User: A glutamate set among histidines on a helix marks this site on the Staphylococcus SprT-like protein. How does my nanobody sit there?

Target sequence: MNNQELQKLTESIAMNDFNQPFQHRVFFNKRLRTTGGRYMLESHHIEINPKQYETYGKQALIDIIKHELCHYFLHIEGKGYQHKD

Starting nanobody: QVQLVESGGGSVQAGGSLRLSCAASGYTLSTYLVGWFRQAPGKEREGVAALLGSTGSTYYADSVKGRFTVSLDNAKNTVYLQMNSLKPEDTALYYCAAASSIPSFGFYPEDVDYWGQGTQVTVSA

Predicted starting complex, target first:
Amino acid sequence: MNNQELQKLTESIAMNDFNQPFQHRVFFNKRLRTTGGRYMLESHHIEINPKQYETYGKQALIDIIKHELCHYFLHIEGKGYQHKD
Amino acid sequence: QVQLVESGGGSVQAGGSLRLSCAASGYTLSTYLVGWFRQAPGKEREGVAALLGSTGSTYYADSVKGRFTVSLDNAKNTVYLQMNSLKPEDTALYYCAAASSIPSFGFYPEDVDYWGQGTQVTVSA
Repeated sequence: MNNQELQKLTESIAMNDFNQPFQHRVFFNKRLRTTGGRYMLESHHIEINPKQYETYGKQALIDIIKHELCHYFLHIEGKGYQHKD
Repeated sequence: QVQLVESGGGSVQAGGSLRLSCAASGYTLSTYLVGWFRQAPGKEREGVAALLGSTGSTYYADSVKGRFTVSLDNAKNTVYLQMNSLKPEDTALYYCAAASSIPSFGFYPEDVDYWGQGTQVTVSA
């Protein structure tokens, strides 16, 4: 799976599971060691550890994408909203 | 130029309380994942608590849940760790930390972009 395919998959999951468009970039970062992915707070892009797909298959990749999309949408939407629970 | 400065460490008897402070200069903590790590003698540095400045979401290690509270004062650009019901096993060097990303699996030292110098907490039986 290349970065273009990763981008399309992530955009599909955003619409299907979150009913919102993903409007930023996602790509593989081979330098990630322990994390499966990360959401970048300043640029709003998502980085994925390619070993997650290579080692554990497509479902593991999808689960990580969903997790990072959750951070993305909460961060983008949370700019004027704060809970103290 | 960019600094995290901890304060509030010290010695306390078991069952006591301490409040750690970490003042930031050179950047705004409300745009970071901020938190606290600790390192006991002979152990690896471990994550204790974290707070996402933009949403207020918090995360705690299981060993401190219900006893420790992380909070952020945006006006003072300062993150706090309120430590209640302290135990001897909480004795460690406590580090303030900030990260520019949210990792998928936990909050580990490799994810941290900025560290403070550390402040010692000692809990006697």

Advisor: All structures and binding effects here are computed estimates, untested by experiment. Numbering runs sequentially along each chain, without an antibody scheme.

The binder's CDR3 lies along a target strand and the loop after it, with Ser100, Ile102 and Ser104 making backbone hydrogen bonds to target Leu41, Tyr39 and Gly37. Ser104 also bonds to that glutamate, Glu68. Each candidate carries substitutions in the binder and is compared with the reference, the best design so far.

User: Could you tell me whether Tyr32Leu with Ser104Leu improves affinity?

Advisor: No, predicted affinity drops, and the reference stays. No reliable pose emerges. Tyr32 in CDR1 only grazes target Leu41, whereas Ser104 bonds to target Thr35, Gly37 and Glu68. A bulkier side chain without a hydroxyl plausibly fits that polar spot badly, but either substitution could be responsible.

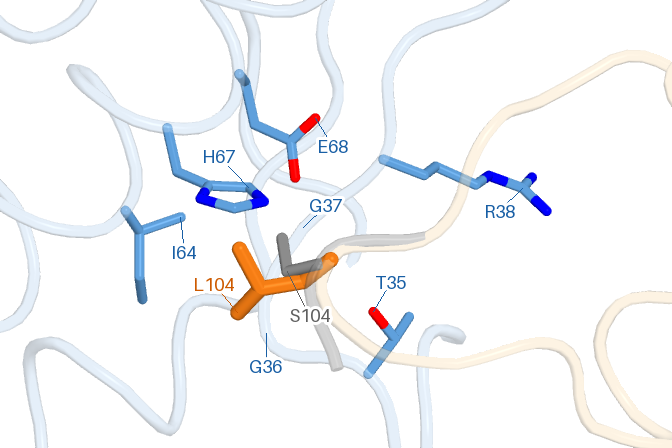
Ser104Leu, with the old side chain gray, the new one orange, and target residues including Gly37 and Glu68 blue. In every panel, a dashed line is a polar contact in that particular model; the text goes by what most predictions agree on, which may be fewer bonds.

User: Can I order Ser54Asp without worrying about losing binding?

Advisor: Yes, binding is expected to hold steady. Ser54 in CDR2 brushes target His75, while aspartate hydrogen-bonds to it and forms a salt bridge with target Lys79. The cost of drawing these charges out of water may cancel the benefit. The reference keeps serine.

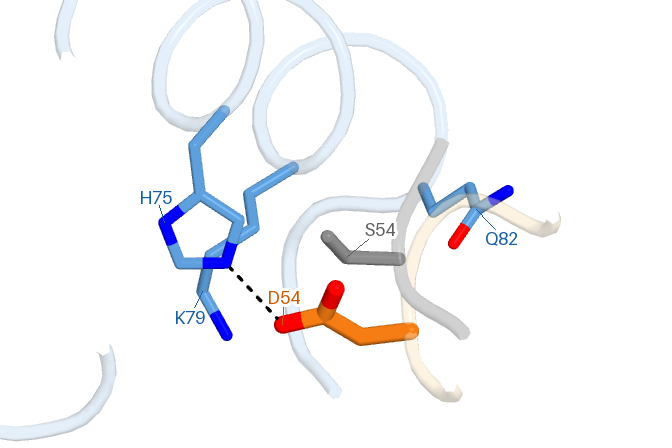
Ser54Asp beside target His75, Lys79 and Gln82.

User: Will Ile102Thr let the binder engage the target more strongly?

Advisor: No, it is predicted to engage far less strongly, so isoleucine stays. Besides its backbone bond, Ile102 nestles against target Tyr39, Leu41 and His71. With threonine, the binder has no dependable placement. The smaller, polar side chain probably covers this largely nonpolar patch poorly.

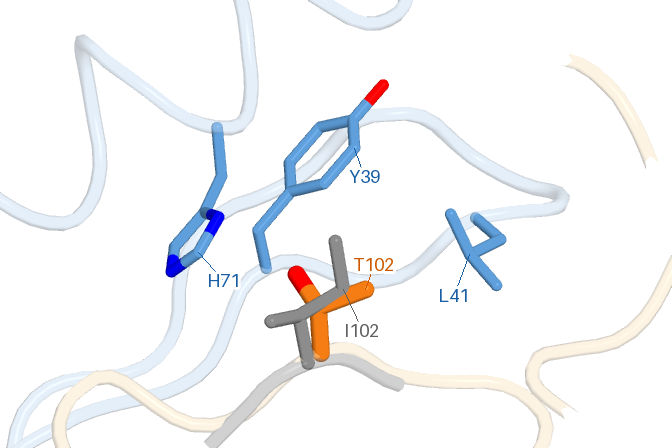
Ile102Thr among target Tyr39, Leu41 and His71.

User: Identify the impact of Gly53Ala on binding strength.

Advisor: Predicted binding strength increases, and this candidate becomes the reference. Neither residue at this CDR2 position holds a lasting target contact. Elsewhere, binder Thr55 gains packing against target His75, binder Phe105 shifts from target Ile64 to His67, and binder Glu110 trades a hydrogen bond to target Thr34 for one to Thr35. Alanine is less flexible than glycine, so it may help by steadying the loop.

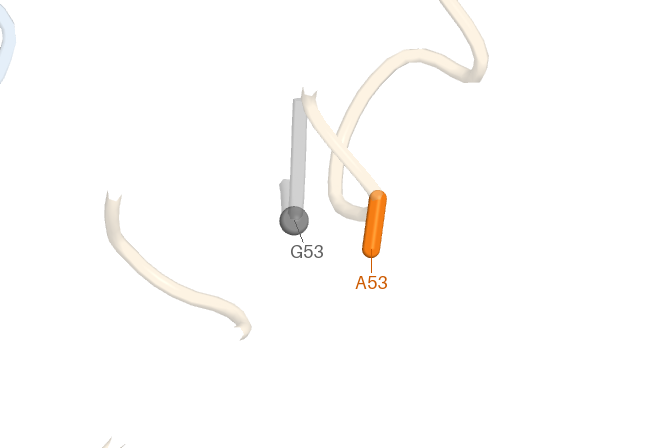
Gly53Ala, with no target residue near enough to draw.

User: Does Thr55Pro improve affinity for the target?

Advisor: No, modelled affinity drops, and the reference is unchanged. Thr55 in CDR2 rests against Leu74 and His75 on the target helix, and proline keeps only Leu74. Binder Tyr32 gains a hydrogen bond to target Glu42, but binder Glu110 and Asp111 lose their packing against target Thr35. In this background, the losses seem to outweigh the gains.

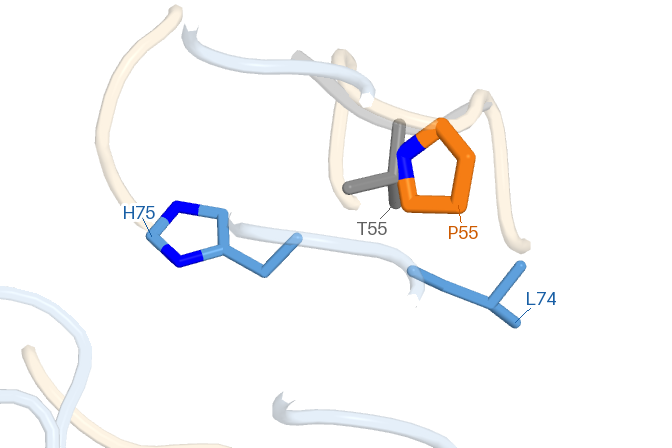
Thr55Pro next to target Leu74 and His75.

User: Can I order Tyr32Leu with Leu52Ile and expect to keep binding?

Advisor: No, predicted binding falls sharply, and neither is kept. Binder Tyr32 and CDR2's Leu52 both meet target Leu41, the tyrosine only lightly, and the candidate has no trustworthy pose. Removing an aromatic ring or branching closer to the backbone could disturb the loops, but the two effects cannot be separated.

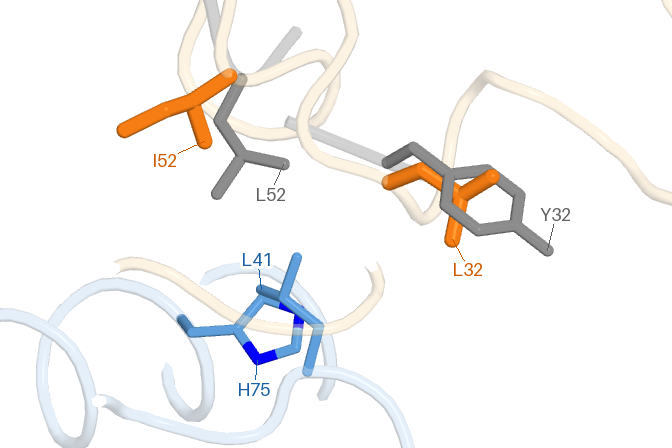
Leu52Ile and Tyr32Leu with target Leu41 and His75.

User: Will Phe105Tyr make the binder engage more strongly?

Advisor: No, less strongly in the prediction, so phenylalanine stays. Either ring at this CDR3 position lies against target His67. However, binder Glu110 and Asp111 lose their hydrogen bonds to target Thr35, and Glu110 loses its packing there too. Accommodating the added hydroxyl may shift the rest of CDR3.

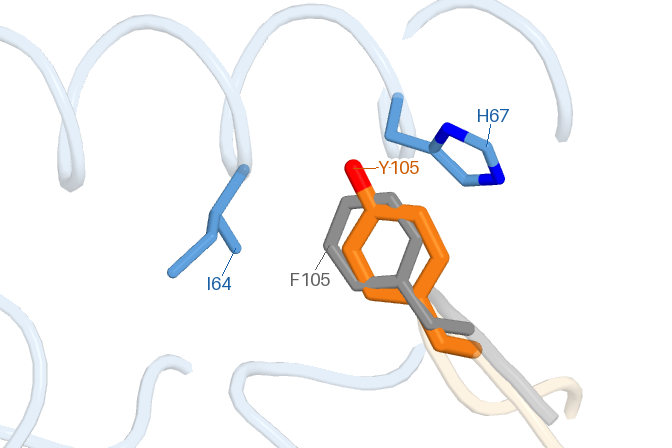
Phe105Tyr near target Ile64 and His67.

User: Identify the impact of Ile102Met on binding strength.

Advisor: Computed binding strength decreases, and the reference stands. Methionine retains the backbone bond to target Tyr39 and the packing against Leu41 and His71. It even adds packing against Tyr39, while binder Pro103 and Phe105 gain contacts with target His71 and Ile64. The contacts do not explain the drop, though a more flexible side chain may cost more to hold still.

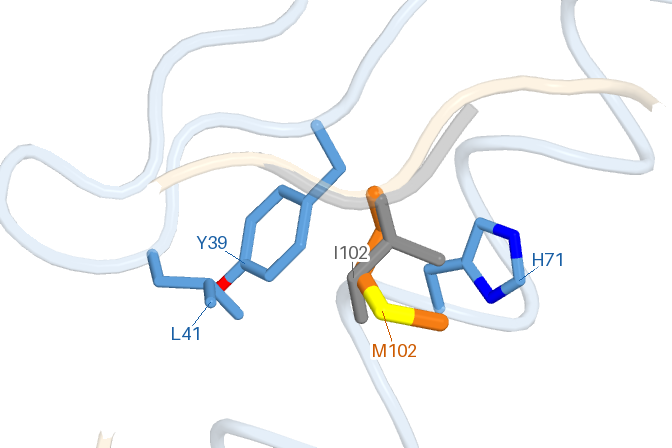
Ile102Met among target Tyr39, Leu41 and His71.

User: Could you tell me whether Ser101Pro improves affinity?

Advisor: No, predicted affinity drops steeply, so serine stays. Ser101 lies against Arg38 and Met40 on the target strand, and the proline candidate finds no convincing pose. Proline restricts the backbone and removes its amide hydrogen, which could distort the stretch of CDR3 that pairs with this strand.

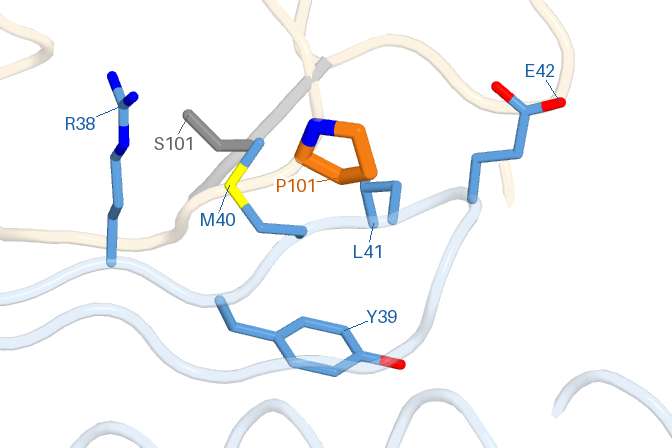
Ser101Pro laid onto the reference's pose, beside target Arg38, Tyr39 and Met40.

User: Can I order Leu52Ala with Ser100Ile without losing binding?

Advisor: Yes, binding is predicted to stay about level, and the reference is unchanged. Ala52 gives up leucine's contact with target Leu41. Ile100 keeps the backbone bond to Leu41 and adds packing against target Met40. Among other shifts, binder Ser57 gains a hydrogen bond to target His71. The substitutions could each be neutral, or they could cancel.

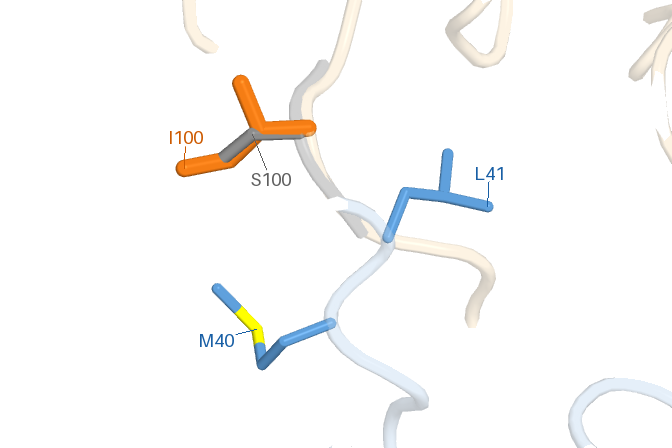
Ser100Ile beside target Met40 and Leu41.

User: Will Ser101Asp let the binder engage more strongly?

Advisor: No, it is expected to engage far less strongly and is not kept. Serine fits against target Arg38 and Met40, whereas aspartate leaves the pose unresolved. A nearby arginine does not guarantee a salt bridge, and this spot may lack room for a larger, charged group.

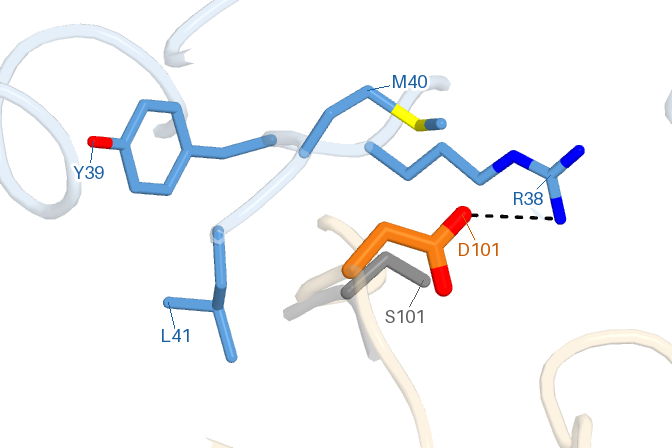
Ser101Asp alongside target Arg38, Tyr39, Met40 and Leu41.

User: Identify the impact of Leu52Ala alone.

Advisor: Predicted binding strength increases, making this the reference, with Ala53 retained. Position 52 loses its contact with target Leu41, and binder Glu110 loses packing against target Thr35. In return, Glu110 forms a salt bridge with target Arg33, and binder Ser57 bonds to target His71. The smaller side chain may let the binder settle differently. The result also suggests that Ser100Ile offsets this benefit when the two are paired.

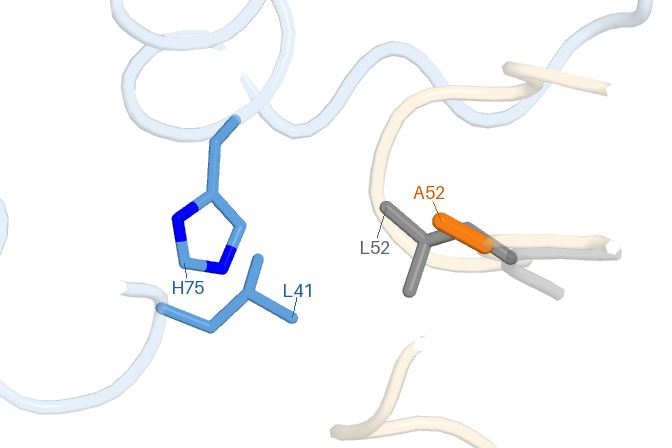
Leu52Ala with target Leu41 and His75.

User: Does Thr55Pro with Gly56Gln improve affinity?

Advisor: Yes, modelled affinity improves, and both join the reference. Pro55 keeps threonine's contacts with target Leu74 and His75 and also reaches His71. Position 56 goes from skimming target Tyr81 to skimming Leu74. Binder Ser57 loses its bond to His71, while binder Glu110 gains packing against target Leu32.

Proline's nonpolar ring appears to suit the helix here, although Thr55Pro alone fares worse in the earlier reference. The difference could come from Gln56, Ala52 or both.

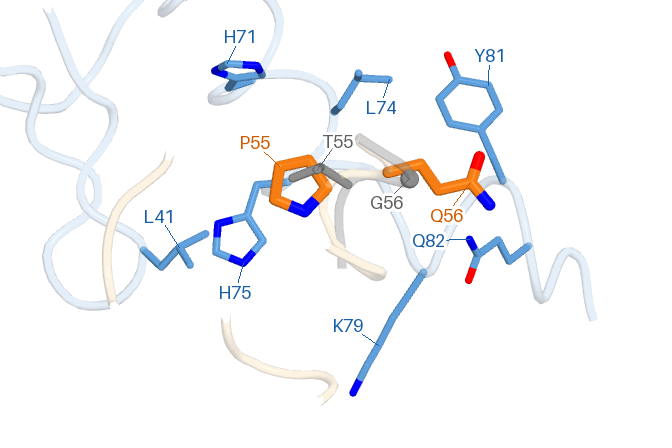
Thr55Pro and Gly56Gln near target His71, Leu74, His75 and Tyr81.

User: Can I order Ile102Arg without worrying about losing binding?

Advisor: No, a large loss is predicted, so isoleucine stays. Ile102 bonds to the target's Tyr39 backbone and sits against Leu41 and His71, while arginine yields no credible pose. Together with threonine and methionine, this suggests that the patch prefers a compact, branched, fully nonpolar side chain.

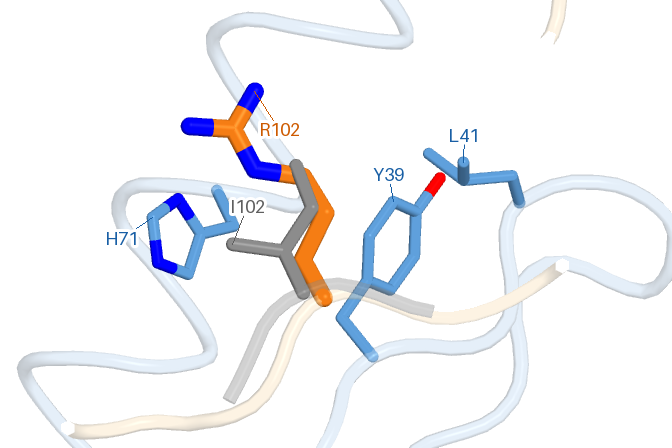
Ile102Arg among target Tyr39, Leu41 and His71.

User: Will Thr31Glu let the binder engage more strongly?

Advisor: No, about as strongly by prediction, and the reference keeps threonine. Both residues at this CDR1 position only brush target Leu41, so the added charge probably stays in water at the edge of the interface.

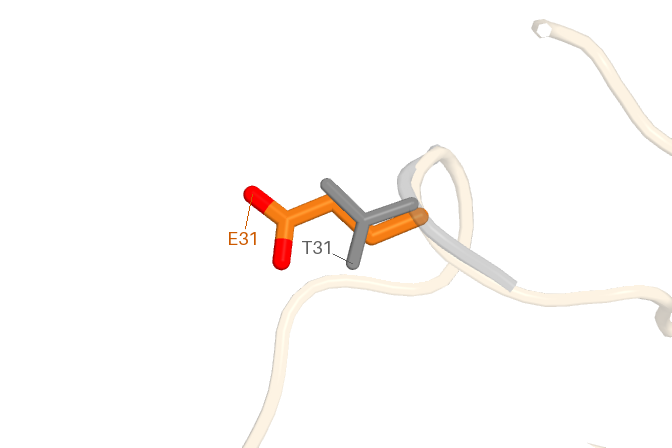
Thr31Glu, with no target residue near enough to draw.

User: Identify the impact of Tyr32Leu with Gln56Gly.

Advisor: Computed binding strength decreases greatly, and neither is kept. Leu32 grazes target Leu41 as tyrosine does, and Gly56 loses glutamine's faint touch on target Leu74. Binder Ser57 and Ser104 gain contacts with target His71 and Gly37. These modest changes do not account for so large a drop. Either substitution might weaken the loops' internal support.

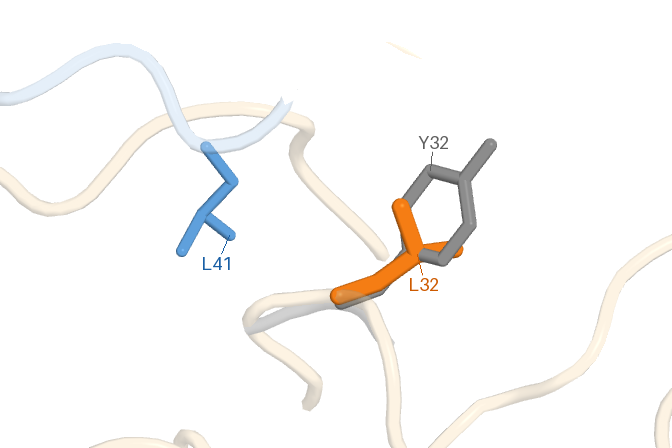
Tyr32Leu beside target Leu41.

User: Which design is best overall?

Advisor: The one carrying Leu52Ala, Gly53Ala, Thr55Pro and Gly56Gln, all in CDR2. It is predicted to bind far better than the starting nanobody, with a confidently modelled interface.

Its sequence: QVQLVESGGGSVQAGGSLRLSCAASGYTLSTYLVGWFRQAPGKEREGVAALAASPQSTYYADSVKGRFTVSLDNAKNTVYLQMNSLKPEDTALYYCAAASSIPSFGFYPEDVDYWGQGTQVTVSA

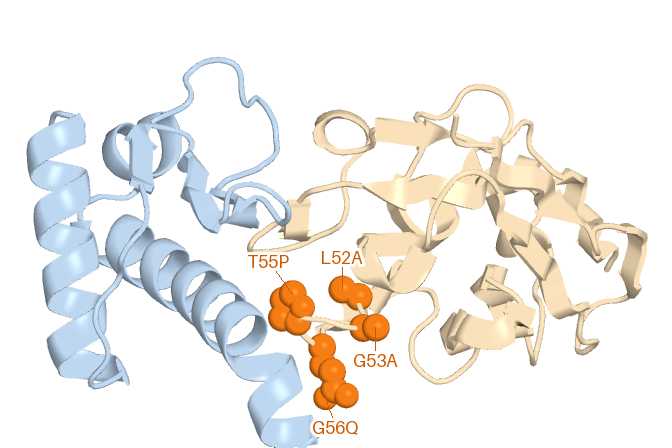
The whole final complex, with the target pale blue, the binder pale orange, and side chains that differ from the start as orange spheres.

User: What does this target want from a binder?

Advisor: The predictions favor a CDR3 that pairs with the target backbone through positions 100, 102 and 104. They favor a small serine at 101, isoleucine at 102 against target Leu41 and His71, and phenylalanine at 105 against target His67. Binder Ser104 offers a hydroxyl to target Glu68. Binder Tyr108, Glu110 and Asp111 hold the target loop around Thr35, with Asp111 also forming a salt bridge to target Arg38, though no candidate varies these three.

In CDR2, they favor alanines at 52 and 53 and, in that setting, Pro55 with Gln56 beside the target helix.

They argue against proline or aspartate at 101, threonine, methionine or arginine at 102, and tyrosine at 105. Binder Tyr32 is prudent to keep, since every candidate with Tyr32Leu fares worse, although none isolates it. Added negative charge at 31 or 54 brings no clear predicted gain.